# Fitting a minibinder to a helix and strand surface of antibiotic biosynthesis monooxygenase

This site on an Actinomycetes antibiotic biosynthesis monooxygenase poses a mixed chemical problem. Leucine, valine and methionine side chains lie among acidic residues and exposed backbone groups, so a binder has to cover greasy surface without leaving polar atoms stranded.

Target sequence: MTHAGLWTVLEHRVEGDDAQRALIDALAVVHERWLPRFPGYHSTQFLASPDGRRVLSIVRWTSEADLASFEASGDHQAVMADVEAALATVPGLLDANLSRFHPVRQVQALTDPTRP

Starting binder, 94 residues: SELDELFEEAKVEVDALMAAAEAGDPKGVEKYRARFIEKSKEFRERYEEYIRRVDPKKADENVSYLDKMIGYAENGDLRGARRMYDFFATYVFN

This is the structural model for those sequences.
């Protein structure tokens, strides 16, 4: 049995909290503009490290095939051009690393164990 | 792989280029810019052969990013060249 979902985890290193904030804001605009319309897109979470030096962008896709369909779509080049343009607006951007993961297991908080 | 090695060779040169620029070393900047352009063109040629074989639908788009990267370096836009290298490494060739 293969795992269905596919998460992309993008880590950017930045010079400080101004760059961190600028990066999240710039990428959020691009994600909000494009990604929700693609089948299989679930969500993007932007995480800011407390030291101001890193940003994680976690994009959740319901399947690897849906991510592949996005990457093969006629809009993909336009999306990537918007990403490149957004990155160009961020002073203090150092480097990045993109990783892919299958979600395997999730433990959740109790919804309200005191109610029947 | 041969593509991974060529791309890493370009990384070595763009890292040195940015270090030379930060140090205010104009002779170093010219040397490493020329080397980066040379290595990037070598990678571009081999990458295009590869991508046209394995995923021809993406070839024009992906090669256009490398042309943009090389163009930044040729025009002396060092930050643009570094940014496009990182973009390609992150989003295209990972």
């Amino acid at each position: 049995m293969t795992h269905a979902g596919l998460w992309t985890v993008l880590e950017h290193r930045v010079e400080g909290d101004d760059a961190q904030r600028a990066l999240i804001d710039a990428l959020a605009v691009v994600h909000e503009r494009w990604l929700p319309r693609f089948p299989g897109y679930h969500s993007t979470q932007f995480l800011a490290s407390p030291d101001g030096r890193r940003v994680l962008s976690i994009v959740r896709w319901t399947s690897e095939a849906d991510l592949a369909s996005f990457e093969a779509s006629g809009d993909h080049q336009a999306v990537m051009a918007d990403v490149e343009a957004a990155l160009a607006t961020v002073p203090g951007l150092l480097d990045a690393n993109l990783s892919r993961f299958h979600p395997v297991r999730q433990v959740q908080a109790l919804t309200d164990p005191t109610r029947p | 792989s041969e593509l991974d090695e060529l791309f890493e060779e370009a990384k070595v040169e763009v890292d040195a280029l940015m270090a030379a620029a930060e140090a205010g070393d104009p002779k170093g900047v010219e040397k490493y810019r020329a080397r980066f352009i040379e290595k990037s063109k070598e990678f571009r040629e081999r990458y295009e052969e590869y991508i046209r074989r394995v995923d021809p639908k993406k070839a024009d788009e992906n090669v256009s990013y490398l042309d943009k990267m090389i163009g930044y370096a040729e025009n002396g836009d060092l930050r643009g060249a570094r940014r496009m290298y990182d973009f390609f490494a992150t989003y295209v060739f990972n």

All structures and binding outcomes here come from computation, and none has been measured. Every mutation is in the binder, which meets the target through its helices 3 and 4. Each variant is built on and compared with the working design, meaning the best one up to that point.

## Helix 3 against the target's helical face

The binder with Glu61→Phe should bind far more avidly than the starting design. Glu61 hydrogen bonds to the target's His76 and rests on Gln77; phenylalanine keeps only the Gln77 contact. Nearby, binder Lys58 trades its salt bridge with target Glu71 for a backbone hydrogen bond, while binder Lys57 and Tyr65 gain hydrogen bonds to target Gln77 and Ala81. Shedding a charge may let the helix settle better. This becomes the working design.

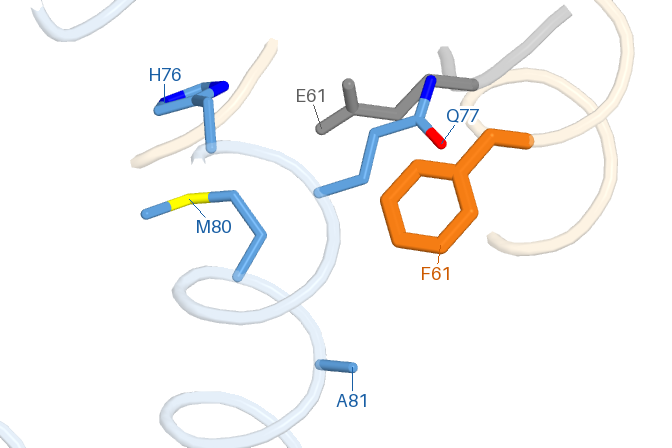
Glu61→Phe beside target His76, Gln77 and Met80, with the old side chain gray, the new one orange and target residues blue. Only one of the repeated predictions is pictured each time, with dashes for its possible hydrogen bonds; the description keeps to bonds found in a majority of the models.

## Helix 4 along the target's strands

With Val12→Ala + Asp86→Leu + Thr90→Asn, the predicted grip neither tightens nor loosens appreciably. Position 12 has no steady target contact either way, and Leu86 lies on target Asp95 as the aspartate does. Asn90 adds hydrogen bonds to the backbone of target Ala96 and Leu98, and binder Arg82 engages target Leu94 and Asp95. The extra bonds bring no net benefit, so the working design stays.

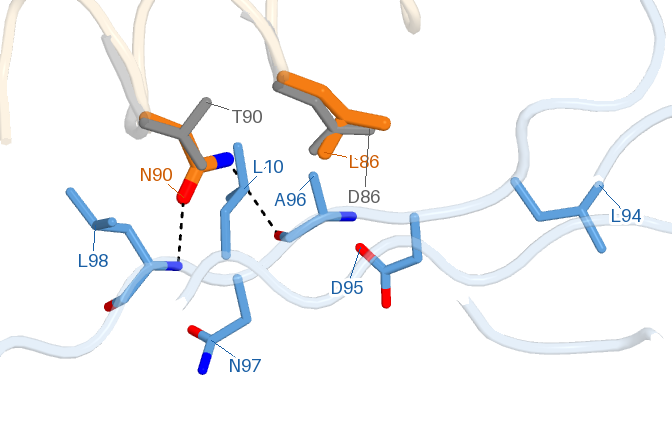
Thr90→Asn and Asp86→Leu near target Asp95, Ala96 and Leu98.

Modelled binding after Arg82→Glu is sharply reduced. Arg82 only grazes target Leu94 and Asp95, yet with glutamate there is no reliable pose. Placing a negative charge near Asp95 is a plausible cause.

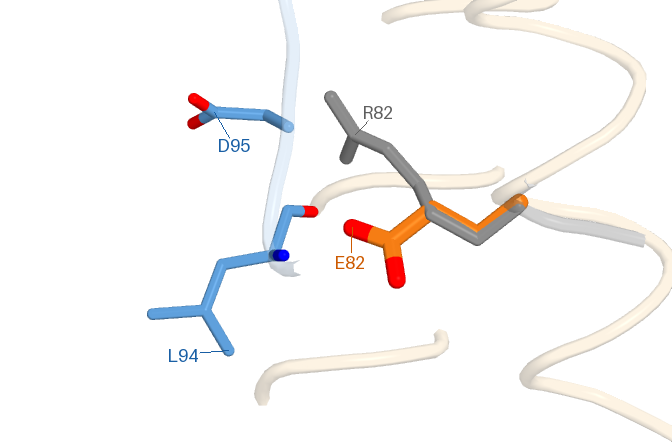
Arg82→Glu laid onto the earlier design's pose, beside target Leu94 and Asp95.

The Thr90→Pro variant's predicted affinity drops steeply. Thr90 nestles against target Leu10, Ala96, Asn97 and Leu98, whereas proline reaches only Leu98. Binder Tyr91 also leaves target Leu10 and picks up His76. Proline lacks the amide hydrogen that a helix needs, so it probably distorts this stretch.

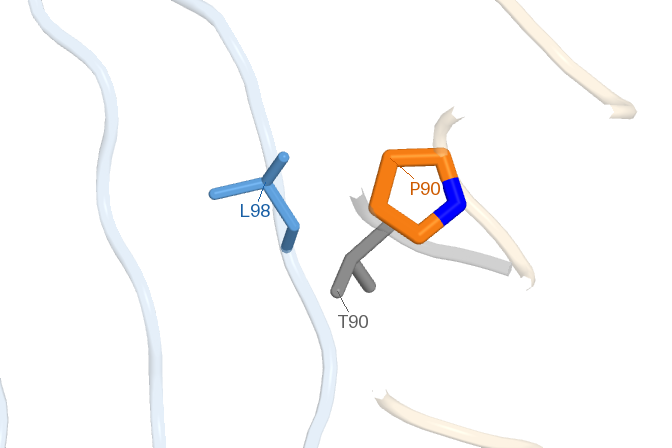
Thr90→Pro near target Leu98, with the old binder laid onto the new pose.

The binder with Thr90→Asn alone should bind about as avidly as the working design. Asparagine gives up the contact with target Ala96 but hydrogen bonds to the Leu98 backbone. Binder Asp86 gains a bond to target Ala96, while binder Lys57 and Asn94 lose theirs to target Gln77 and Arg100. These exchanges appear to cancel, and Thr90 is retained.

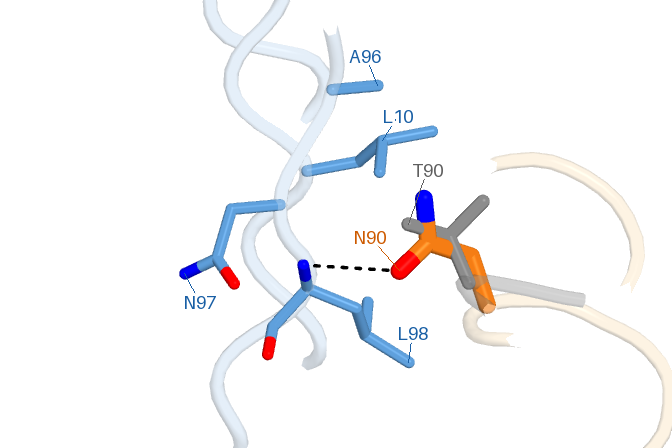
Thr90→Asn among target Leu10, Ala96, Asn97 and Leu98.

## The nonpolar patch and its acidic rim

The computed grip of the Lys68→Phe + Arg79→Asn + Phe87→Ala variant loosens drastically, and no dependable pose emerges. In the working design, Lys68 and Arg79 form salt bridges with target Glu84 and Glu15, and Phe87 covers target Met80, Val83, Glu84 and Leu87. Charge pairing and nonpolar bulk disappear together, so the blame cannot be divided.

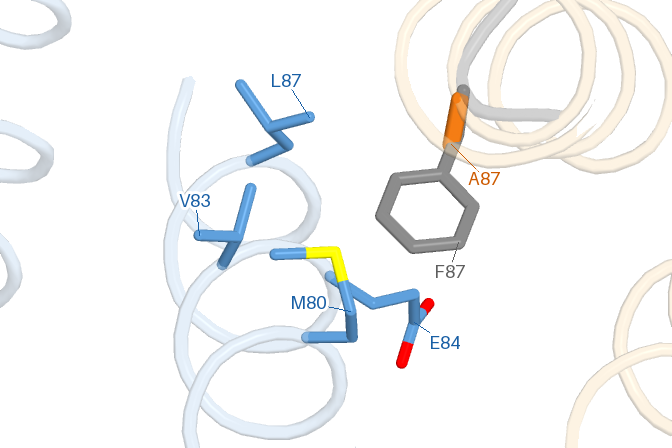
Phe87→Ala laid onto the earlier design's pose, facing target Met80, Val83, Glu84 and Leu87.

After Asp86→Glu, binding is expected to be much reduced. Both acids touch target Asp95, but with glutamate, binder Arg79 loses its salt bridge to target Glu15, and binder Arg83 and Thr90 lose target Leu87 and Leu10, respectively. The longer side chain may press its charge closer to Asp95 and nudge helix 4 away.

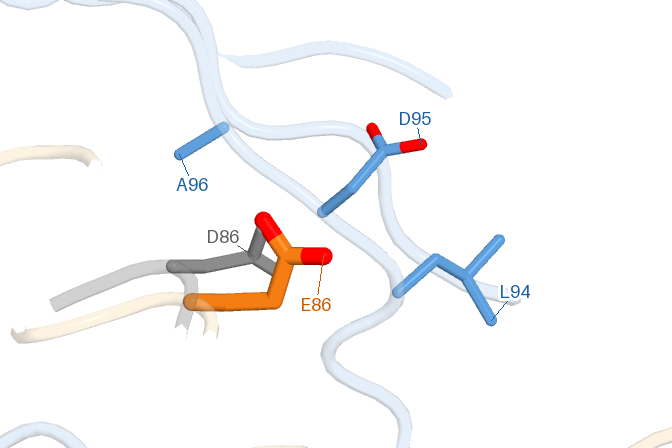
Asp86→Glu beside target Leu94, Asp95 and Ala96.

The Val92→Ile variant's modelled affinity increases. Valine has no steady target contact, but isoleucine, one carbon larger, reaches target Met80, and binder Asp86 now touches target Ala96. The likely benefit is better coverage of the greasy methionine. Ile92 joins the working design.

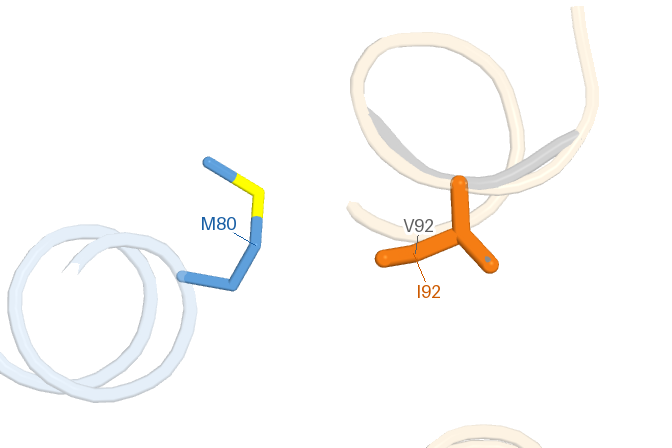
Val92→Ile next to target Met80.

The binder with Tyr65→Arg + Lys68→Ala + Ile92→Val should bind far less avidly than the working design. No credible pose is found. The mutations remove Tyr65's hydrogen bond to the target Ala81 backbone and its packing on Glu84, Lys68's salt bridge to Glu84, and Ile92's contact with Met80. Valine at 92 was compatible with a pose earlier, which points toward the helix 3 changes.

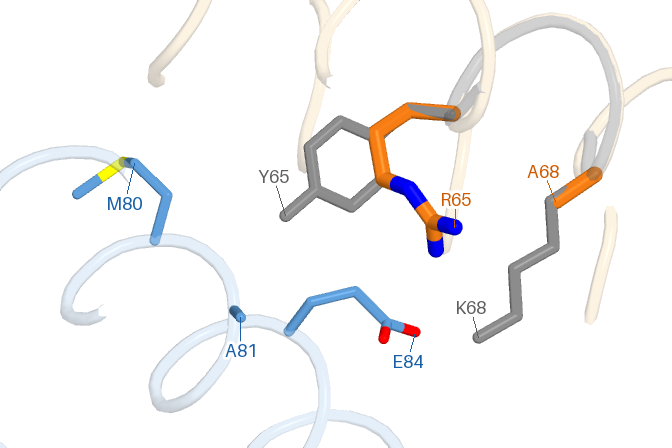
Tyr65→Arg and Lys68→Ala laid onto the earlier design's pose, near target Ala81 and Glu84.

With Phe61→Ser + Met84→Leu + Asp86→Phe, the predicted grip tightens. Ser61 keeps target Gln77 but gives up the Met80 contact that Phe61 has by this stage. Binder Leu84 lies on target Glu84 as methionine does, and Phe86 covers target Asp95 and Ala96 without bringing a negative charge. Binder Arg82 now hydrogen bonds to the backbone of target Leu93 and Leu94.

Relief of repulsion at Asp95 is a reasonable guess, though no mutation is isolated here. The ring at 61 is evidently dispensable in this combination, which fits the idea that its earlier value lay in displacing glutamate. All three mutations are carried forward.

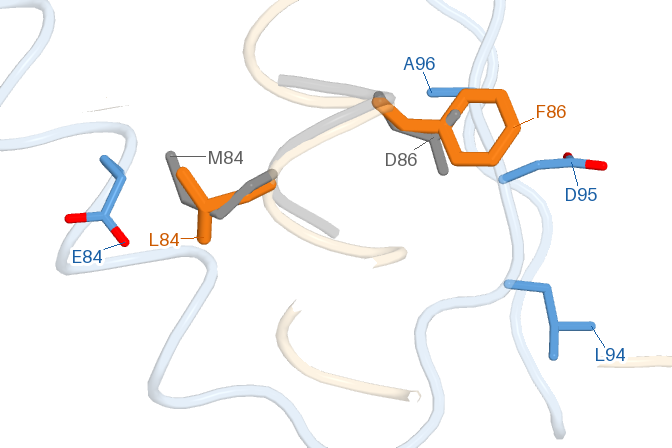
Asp86→Phe and Met84→Leu near target Glu84, Asp95 and Ala96.

Computed binding after Ile92→Trp is greatly reduced. Tryptophan keeps target Met80 and adds His76, but binder Phe86 and Phe87 lose target Ala96 and Leu87, respectively. Binder Arg82 also loses its bond to target Leu93 and ends up near the like charge of target Arg13. Isoleucine seems to fill the available room, while an indole pries the helix out of place.

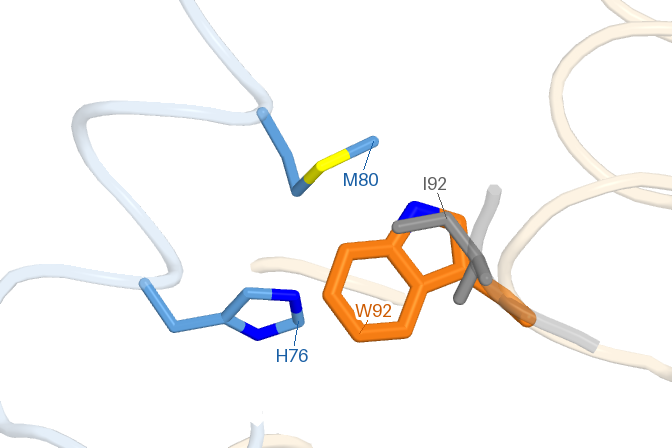
Ile92→Trp beside target His76 and Met80.

The Tyr91→Phe variant's expected affinity falls a long way. Both rings sit on target Leu10, Met80 and Val83, so the local contacts do not explain the cost of removing the hydroxyl. Elsewhere, binder Arg83, Phe86 and Thr90 lose target Leu93, Ala96 and Asn97, respectively, suggesting a subtle shift of helix 4.

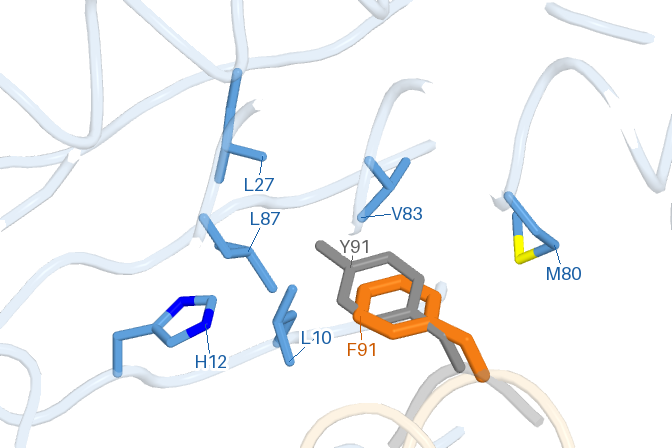
Tyr91→Phe among target Leu10, His12, Met80 and Val83.

The binder with Arg83→Val should bind much less avidly than the working design. Arginine's long side chain stretches across target Leu87, Ala88 and Leu93, while valine reaches only Leu87. Binder Arg79 also swaps its salt bridge with target Glu15 for a bond to the target Val90 backbone. Reach probably matters here, and valine is also a poorer helix former.

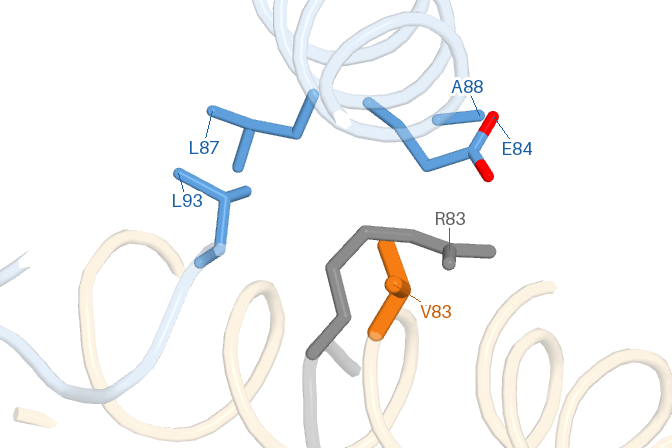
Arg83→Val facing target Leu87, Ala88 and Leu93.

## Side chains around the edge of the interface

The modelled grip of the Phe86→Tyr variant is essentially unchanged. Either ring lies on target Asp95 and Ala96, and the hydroxyl finds no new partner. The position appears to accept either uncharged aromatic, and the working design keeps Phe86.

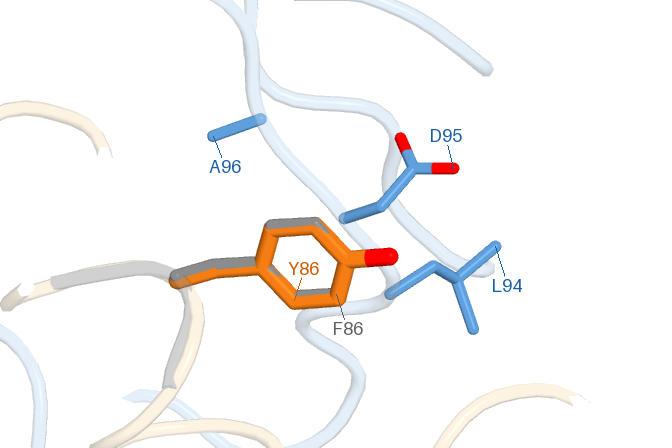
Phe86→Tyr beside target Asp95 and Ala96.

Predicted binding after Tyr65→His is reduced. Tyrosine hydrogen bonds to the backbone of target Ala81 and leans on Glu84, whereas histidine holds no steady contact. Histidine can hydrogen bond too, but it is probably too short to span this gap.

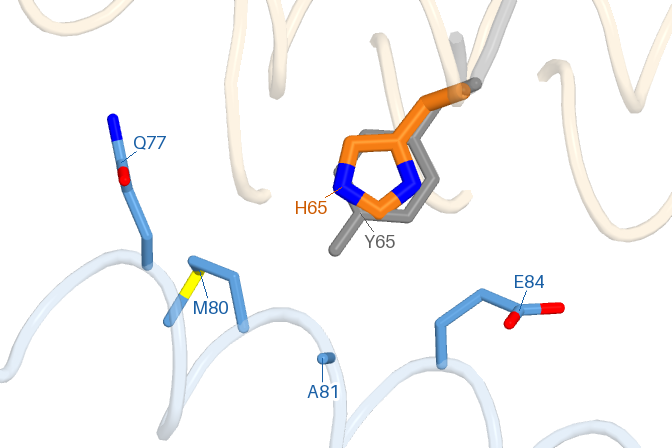
Tyr65→His near target Ala81 and Glu84.

The Lys68→Tyr + Arg79→Tyr + Thr90→Leu variant's computed affinity decreases sharply, with no trustworthy pose. Tyrosines cannot replace the salt bridges to target Glu84 and Glu15, and leucine may crowd the spot where Thr90 meets target Leu10 and Ala96 through Leu98. Both variants that remove this pair of positive charges fare badly, although each carries a further mutation.

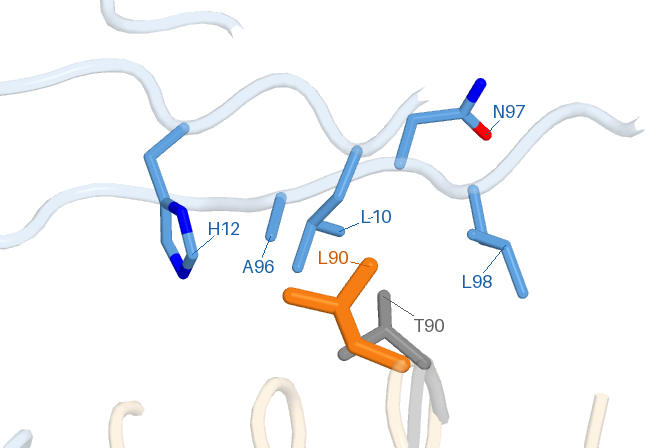
Thr90→Leu laid onto the earlier design's pose, near target Leu10, Ala96, Asn97 and Leu98.

The binder with Tyr65→His + Arg82→Ile + Tyr91→Val should bind far less avidly than the working design. His65 merely brushes target Glu84, Ile82 cannot make arginine's hydrogen bonds to the target Leu93 and Leu94 backbone, and Val91 keeps target Met80 but loses Leu10 and Val83. The drop exceeds that for His65 alone, so the helix 4 changes probably add to the damage.

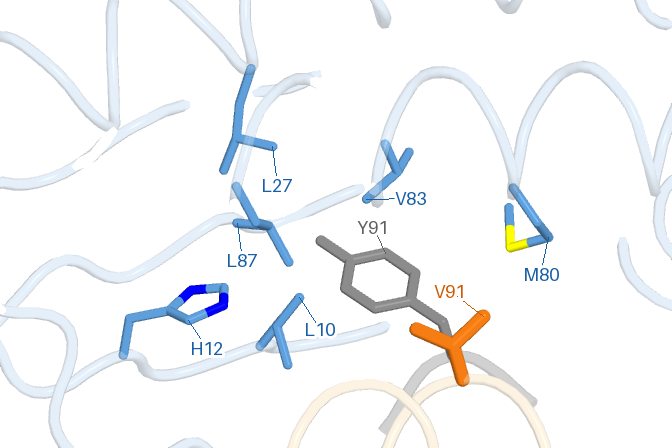
Tyr91→Val facing target Leu10, Met80 and Val83.

With Tyr65→Leu, the expected grip loosens greatly. Leucine has no way to hydrogen bond to target Ala81 and hardly reaches Glu84. Over on helix 4, Arg82 and Arg83 both lose contacts with target Leu93, and Phe86 loses target Ala96. Together with the histidine result, this suggests that position 65 needs both length and a polar tip.

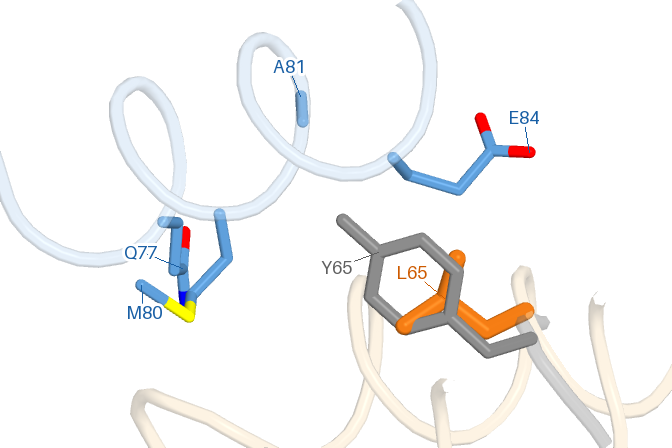
Tyr65→Leu near target Ala81 and Glu84.

## What the target wants from a binder

The best design overall carries Glu61→Ser + Met84→Leu + Asp86→Phe + Val92→Ile. Its modelled interface is confident, and it is predicted to bind far better than the starting binder.

Final binder: SELDELFEEAKVEVDALMAAAEAGDPKGVEKYRARFIEKSKEFRERYEEYIRRVDPKKADSNVSYLDKMIGYAENGDLRGARRLYFFFATYIFN

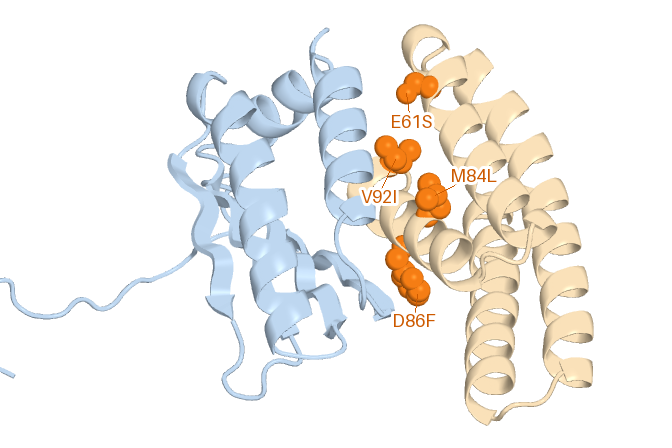
The whole final complex, with the target pale blue, the binder pale orange and side chains that differ from the start as orange spheres.

The predictions favor a closely fitted nonpolar center on helix 4. Binder Phe87 and Tyr91 cover the patch formed by target Leu10, Met80, Val83 and Leu87, with tyrosine strongly preferred to phenylalanine at 91. At 92, isoleucine reaches target Met80 and outperforms both the smaller valine and the bulkier tryptophan. Against the strands, the models accept threonine or asparagine at binder position 90 and an uncharged ring at 86.

Around that center, they favor long side chains with polar or positive ends: binder Tyr65 for the target Ala81 backbone, Arg82 for the Leu93 and Leu94 backbone, and Arg83 lying across Leu87, Ala88 and Leu93. Binder Lys68 and Arg79, paired with target Glu84 and Glu15, look worth keeping, though they are only ever changed in combinations. Position 61 does well uncharged.

The predictions argue against glutamate at binder positions 61, 82 and 86, proline at 90, and shorter replacements at 65 and 83. They also give little reason to chase an extra hydrogen bond when the surrounding packing already fits.